# Side-chain swaps in a nanobody against a PqqD family protein

The target was a PqqD family protein of the HPr-rel-A system from Aromatoleum, possibly a single domain of it. The site covered a set of strands, their neighboring loops and some helical surface.

Target sequence: MTLSVLHGRAFVFSPQWRDEGVSVLFDSNSGDYWLLSPLAREIVRHATEAGPADASAMIRHVGTQAVVLDGVDSGEATIRRVIDELVQLSILAHT

Starting nanobody: QVQLVESGGGLVQAGGSLRLSCAASGRTSSIGMAGWFRQAPGKERESVAAIFFRGGWTHYADSVKGRFTISRDNSKNTVYLQMNSLKPEDTAVYYCAAREPPRRLARPPPDYWGQGTQVTVSS

This is the structural model for those sequences.
């Protein structure tokens, strides 16, 4: 199963806020925005940079980065849940 | 619900300046970001500038960076677009927009739009 950024998005990331690590994801094409946790930000950043990627490989990669970034529940189940939410929000897509 | 009213548009010579205002009324405490979009005849609407209230982050389209500045006066519930060094290519109807912060697992929250104000830059 492959994940990619939804076609037609022009994403820009704000800096992360110091005390929460939250950042803004802004789509300049639609004007939509979302608030991303550090984990969600890393997932979207990786999908943007790597292009379409196998979901298992993404989960493994993000798992190692999320422990460093978040320091909180970054297990596979949590990463899968966040990926599912990003797909529901039309930020990512299965391809 | 939120109402947005734009003002400050008009006709200006190339190289000139205009300041657009977007006054918000109603339930303005529910707004998390505001921005300016523009649409020229025969073109699709495009984002010009955005300001995100938490953290104060701003974003600009590449075509206006260094010339336009978005700012906010929270005490007056007003967002401004200072437009300097205007070019004929900046001619468009400018719309103010605002959005509530997104909620988890929700459809995009409601957005609010003003009526638009015409900016015409003559050569």
């Amino acid at each position: 199963m492959t994940l990619s950024v939804l076609h037609g998005r022009a994403f820009v990331f704000s800096p992360q806020w110091r005390d929460e690590g939250v950042s803004v994801l802004f789509d300049s094409n639609s004007g939509d925005y979302w608030l991303l946790s550090p984990l969600a930000r890393e997932i979207v950043r990786h999908a943007t940079e790597a292009g379409p990627a196998d979901a298992s490989a993404m989960i493994r990669h993000v798992g190692t980065q999320a422990v460093v970034l978040d320091g909180v529940d970054s297990g596979e189940a949590t990463i899968r849940r966040v990926i599912d939410e990003l797909v529901q929000l039309s930020i990512l897509a299965h391809t | 619900q939120v109402q947005l009213v734009e003002s400050g548009g008009g006709l200006v010579q190339a190289g000139g300046s205009l300041r657009l205002s977007c006054a918000a009324s109603g339930r303005t405490s529910s707004i998390g970001m505001a921005g300016w979009f523009r649409q020229a005849p025969g073109k699709e609407r495009e984002s010009v500038a955005a300001i995100f209230f938490r953290g104060g982050w701003t974003h600009y389209a590449d075509s206006v960076k260094g010339r336009f500045t978005i700012s906010r006066d929270n005490s007056k519930n007003t967002v401004y677009l200072q437009m300097n060094s205007l070019k004929p290519e900046d001619t468009a109807v400018y719309y103010c927009a605002a959005r509530e912060p997104p909620r988890r697992l929700a459809r995009p929250p409601p957005d609010y739009w003003g009526q638009g104000t015409q900016v015409t830059v003559s050569s």

Numbering runs sequentially along each chain, without an antibody scheme. All structures and binding effects described here were computed, not measured. Each variant was built on the best design so far, the current lead, and compared with it. Swapped residues always belong to the nanobody.

## The edges of the site

The first variant changed Leu105 to Tyr in CDR3, where leucine lay against the target's Glu85. Computed binding held steady, and the swap was not kept. Tyrosine only grazed the target's Leu89, so its ring apparently found little to grip.

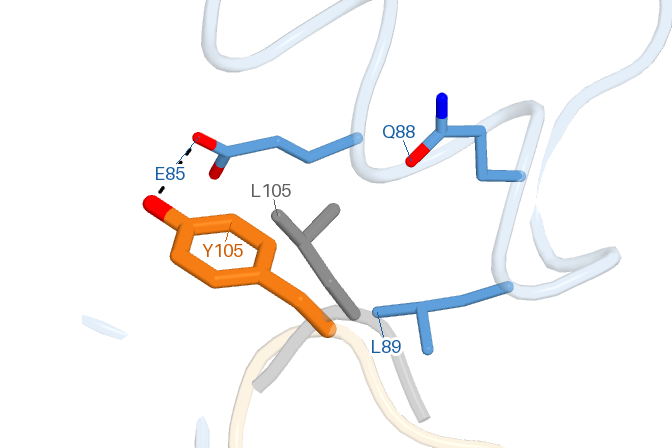
Leu105 to Tyr near the target's Glu85, Gln88 and Leu89, with the old side chain gray, the new one orange and target residues blue. Only one of the repeated predictions is pictured each time, with dashes for its possible hydrogen bonds; some don't hold up in repeat predictions, and the text doesn't count them.

Next came Arg54 to Ile in CDR2 with Pro109 to Gly in CDR3. Arginine had touched the target's Trp17 and formed a salt bridge with Glu20, while proline had no lasting contact. The pair was expected to leave affinity unchanged and was set aside. Isoleucine rested on Trp17 and Glu20, and glycine's backbone hydrogen-bonded to the target's Asp32. The nanobody's Arg99 lost contacts with Gly31 and Asp32, so gains and losses may have cancelled.

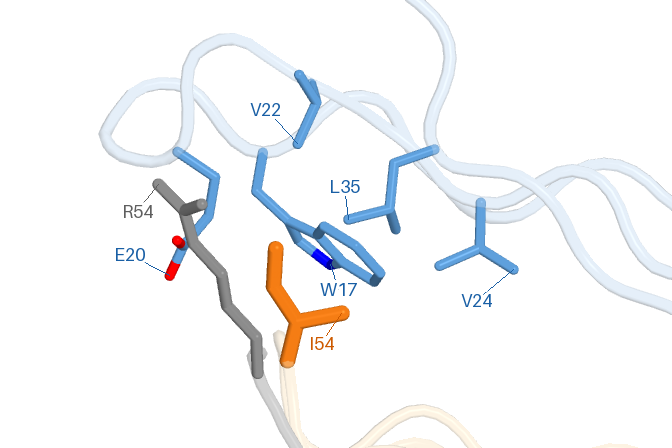
Arg54 to Ile beside the target's Trp17, Glu20 and Val22.

## The strand face and its surroundings

In CDR1, the swap Gly32 to Tyr replaced a residue that just brushed the target's Tyr33. Computed binding fell sharply, and the complex could not be modelled reliably. A ring may have crowded the loop or denied it a shape that glycine allows.

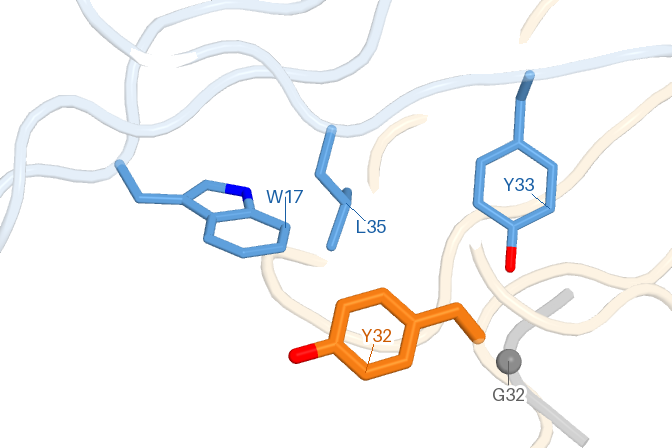
Gly32 to Tyr with the target's Trp17, Tyr33 and Leu35.

Leu105 to Ala shortened the side chain that met the target's Glu85. Predicted affinity stayed level, and leucine remained. Alanine made only glancing contact with the target's Leu89. With both larger and smaller residues tolerated, this side chain seemed to contribute little.

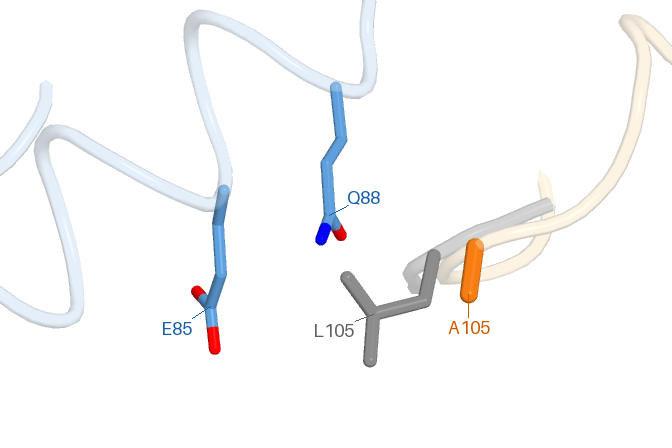
Leu105 to Ala near the target's Glu85 and Gln88.

Phe52 to Asp altered a CDR2 residue nestled against the target's Val24, Phe26 and Tyr33. This was expected to reduce affinity greatly, and no dependable binding arrangement emerged. Aspartate probably covered too little of this hydrophobic patch, and burying a charge there would be costly.

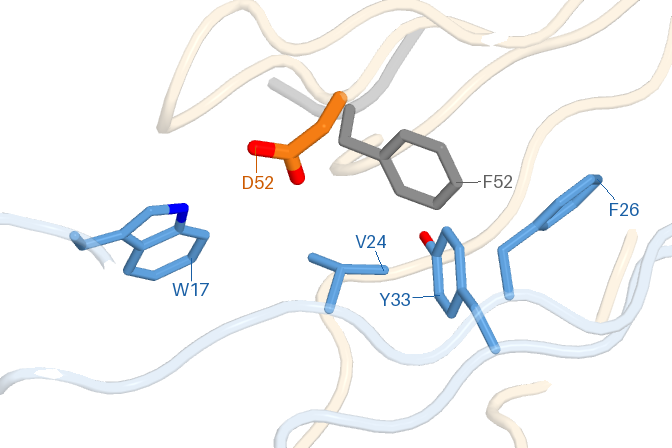
Phe52 to Asp facing the target's Val24, Phe26 and Tyr33.

Met33 to Phe exchanged the CDR1 side chain that leaned on the target's Tyr33. Computed binding went down. The ring reached both Phe26 and Tyr33, but the nanobody's Arg99 lost its packing against the target's Gly31. Flexible methionine perhaps fitted among its neighbors better than a rigid ring.

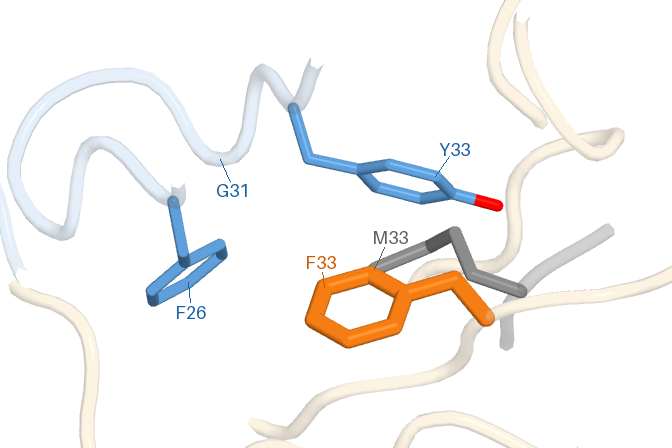
Met33 to Phe among the target's Phe26, Gly31 and Tyr33.

Trp57 to Ile replaced a CDR2 ring that spread over the target's Val12, Phe13, Ser14, Pro15, Val24 and Phe26. A large drop in computed binding followed, with the nanobody's placement left uncertain. Isoleucine is hydrophobic too, but was probably too small to span this surface.

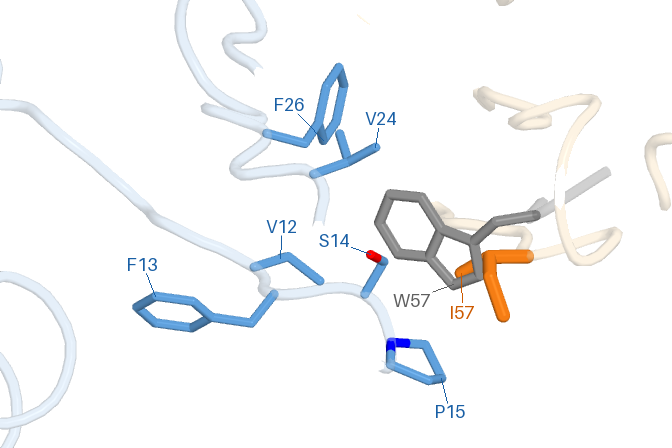
Trp57 to Ile over the target's Val12 to Pro15, Val24 and Phe26.

Trp57 to Asn put a small polar group on the same patch. It too was expected to reduce affinity severely and gave no trustworthy model. Together, these variants suggested that tryptophan's broad, flat face mattered.

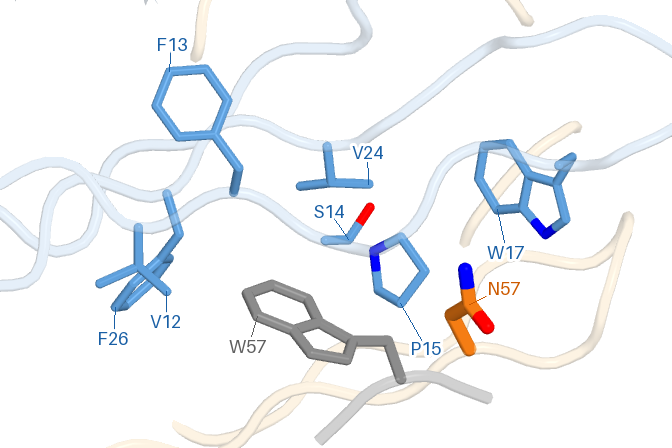
Trp57 to Asn near the target's Val12, Pro15, Val24 and Phe26.

Ala50 to Ile and His59 to Met came together in CDR2. Both original residues touched the target's Phe26, and histidine also reached Val12. Computed binding declined, and the prediction did not settle on a clear pose. Crowding by isoleucine or loss of the histidine ring could have been responsible, but neither swap was tested alone.

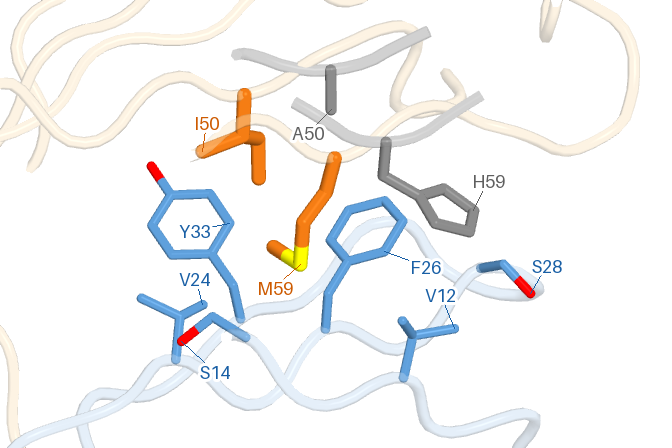
Ala50 to Ile and His59 to Met around the target's Val12, Val24 and Phe26.

Another variant combined Met33 to Phe with Arg54 to Tyr, replacing the partners of the target's Tyr33 and of its Trp17 and Glu20. The combination was expected to reduce affinity. Phenylalanine again added Phe26, while tyrosine kept only Trp17. In the nanobody's CDR3, Arg104 gained a salt bridge to Glu20, but Arg99 lost packing against Gly31 and Asp32. Since Phe33 alone had lowered computed binding, tyrosine's share was unclear.

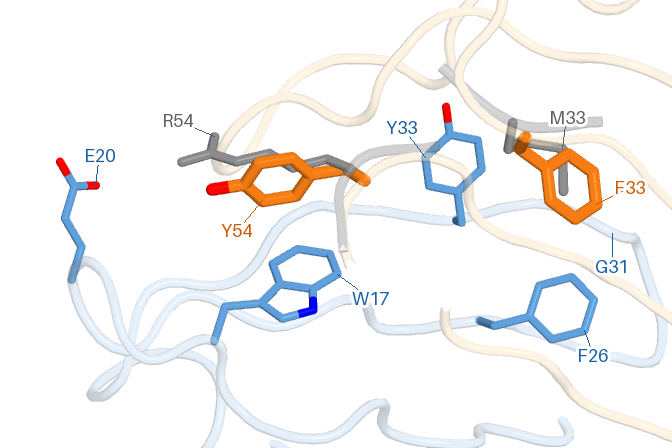
Met33 to Phe and Arg54 to Tyr with the target's Trp17, Glu20, Phe26 and Tyr33.

## The loops around the central patch

Glu100 to Leu changed a CDR3 residue that hardly met the target's Tyr33. Computed binding did not shift appreciably, so the current lead stood. Leucine stayed just as peripheral, presumably with no surface to bury itself against.

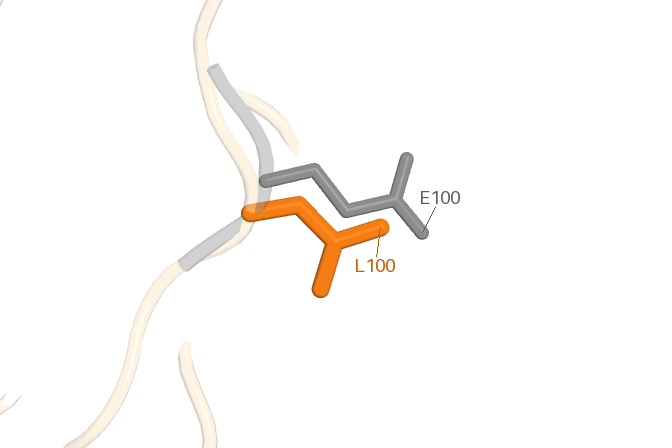
Glu100 to Leu, with no target residue close enough to be drawn.

Gly32 to Trp placed a bulky ring where glycine had skimmed the target's Tyr33. Down went computed binding, and the resulting geometry was unreliable. As with tyrosine, limited room or loop strain offered a plausible reason.

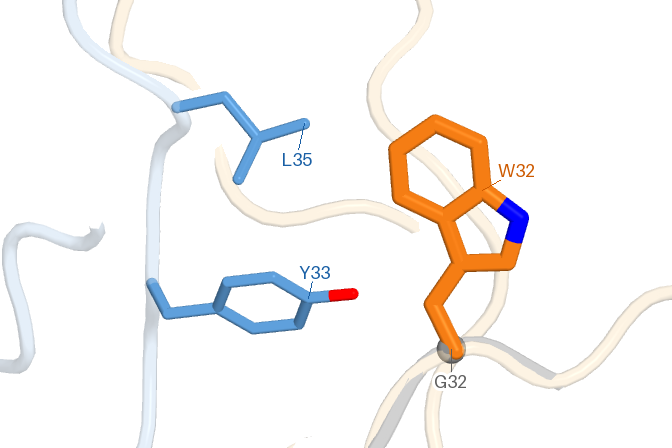
Gly32 to Trp, laid onto the earlier design's pose, near the target's Tyr33 and Leu35.

Arg107 to Pro involved a CDR3 residue with no consistent target partner. The swap was expected to enhance affinity, and this variant became the current lead. Proline made no stable contact either. The nanobody's Met33 gained the target's Phe26, but that had also happened in variants with unchanged computed binding. Contacts thus explained little, though proline may have stiffened the loop in a useful shape.

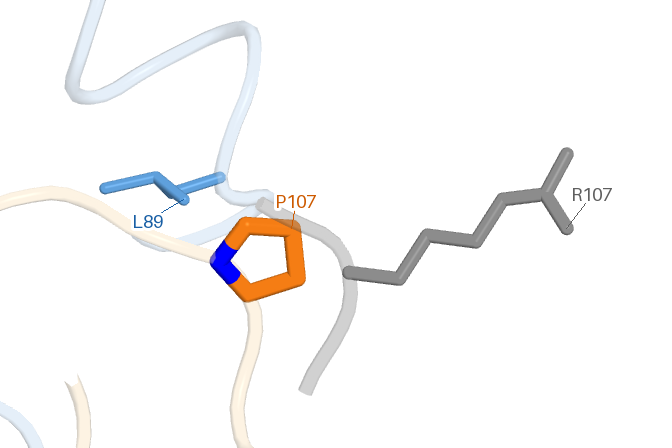
Arg107 to Pro near the target's Leu89.

Gly55 to Lys added a side chain at a CDR2 position lacking any regular contact. Predicted affinity was essentially the same, and the swap was not adopted. Lysine lay along the target's Trp17 and formed salt bridges with Asp19 and Glu20, while the nanobody's Arg54 lost Trp17. The neighboring positive residues may have competed for the same surface.

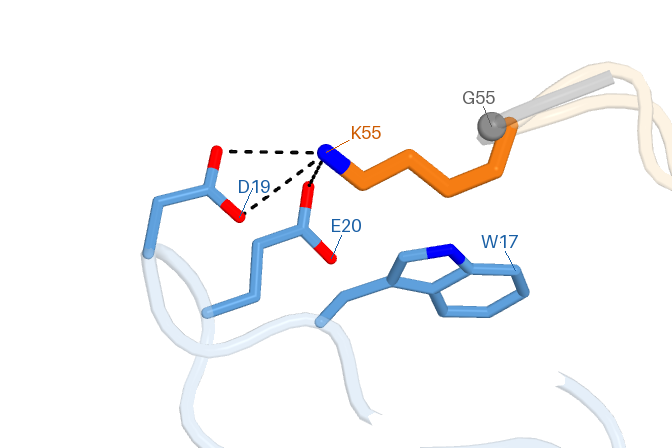
Gly55 to Lys beside the target's Trp17, Asp19 and Glu20.

Pro101 to Glu replaced a CDR3 residue only faintly touching the target's Tyr33. Computed binding went up, and the swap joined Pro107 in the current lead. Glutamate settled against the target's Leu35, and the nanobody's Leu105 left Glu85 and formed a backbone hydrogen bond with Leu35. No new salt bridge appeared, so the benefit may have come from freeing the backbone rather than adding charge.

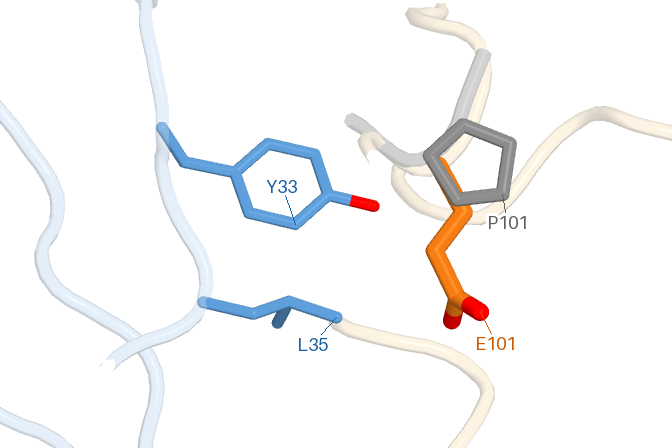
Pro101 to Glu by the target's Tyr33 and Leu35.

Gly32 to Lys tried a long, flexible side chain at the fringe of the target's Tyr33. It was expected to reduce affinity and was dropped. Lysine scarcely reached Tyr33, and the nanobody's Arg99 lost its hydrogen bond to the backbone of the target's Gly31. Aromatic and charged replacements alike had fared poorly, suggesting a need for glycine's small size or backbone freedom.

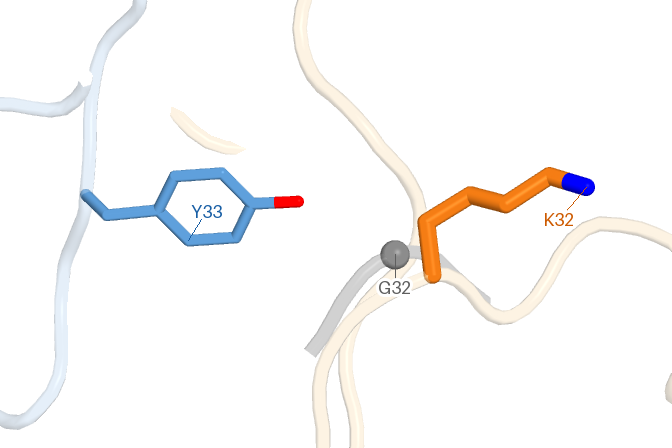
Gly32 to Lys next to the target's Tyr33.

Arg54 to Ile was then paired with Gly55 to Lys. In the current lead, arginine rested on the target's Trp17 and glycine merely grazed it. Computed binding rose, and both swaps were kept. Both new residues lay against Trp17 and Glu20, and lysine formed a salt bridge with Asp19. The nanobody's Trp57 traded Phe26 for Trp17, and its Arg104 reached Val22. Isoleucine may have supplied packing while leaving lysine to serve the acidic loop. Neither had helped in earlier variants, but the background had also changed, so cooperation remained an inference.

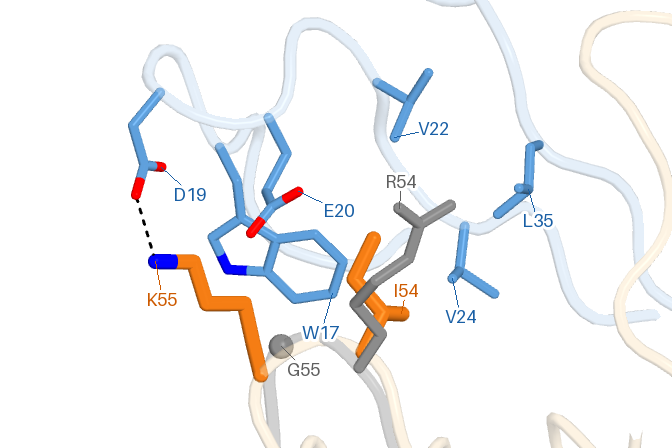
Arg54 to Ile and Gly55 to Lys against the target's Trp17, Asp19 and Glu20.

## The whole interface

The best design carried Arg54 to Ile, Gly55 to Lys, Pro101 to Glu and Arg107 to Pro. Its interface was modelled with confidence, and its predicted binding was far better than the starting nanobody's.

Final nanobody: QVQLVESGGGLVQAGGSLRLSCAASGRTSSIGMAGWFRQAPGKERESVAAIFFIKGWTHYADSVKGRFTISRDNSKNTVYLQMNSLKPEDTAVYYCAAREEPRRLAPPPPDYWGQGTQVTVSS

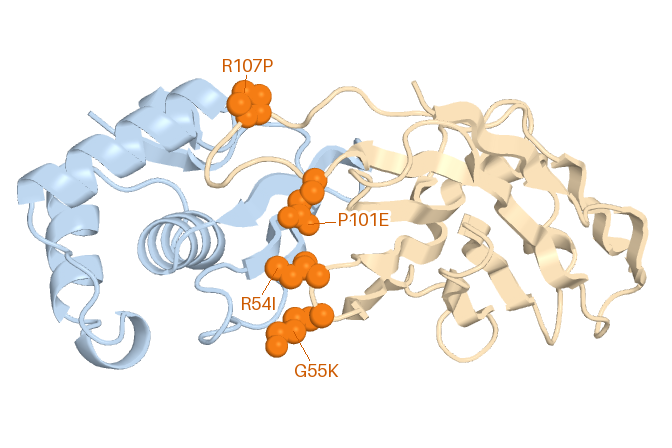
The final complex, with the target pale blue, the nanobody pale orange and side chains differing from the start as orange spheres.

The predictions favored a hydrophobic center, with the nanobody's Phe52 on the target's Val24, Phe26 and Tyr33, its Trp57 across Val12 to Pro15, and flexible Met33, small Ala50 and His59 around Phe26. Beside the target's Trp17 and acidic loop, they favored hydrophobic Ile54 paired with positive Lys55. In CDR3, the preferred arrangement had Pro107 against the target's Leu89, Glu101 and the Leu105 backbone against Leu35, and Arg99, never itself swapped, in a salt bridge with Asp32. Nanobody positions 100 and 105 tolerated the side chains tried. The changes to avoid, by these predictions, were replacing Gly32, putting phenylalanine at 33, swapping Ala50 and His59 together for isoleucine and methionine, and giving up the aromatic rings at 52 and 57.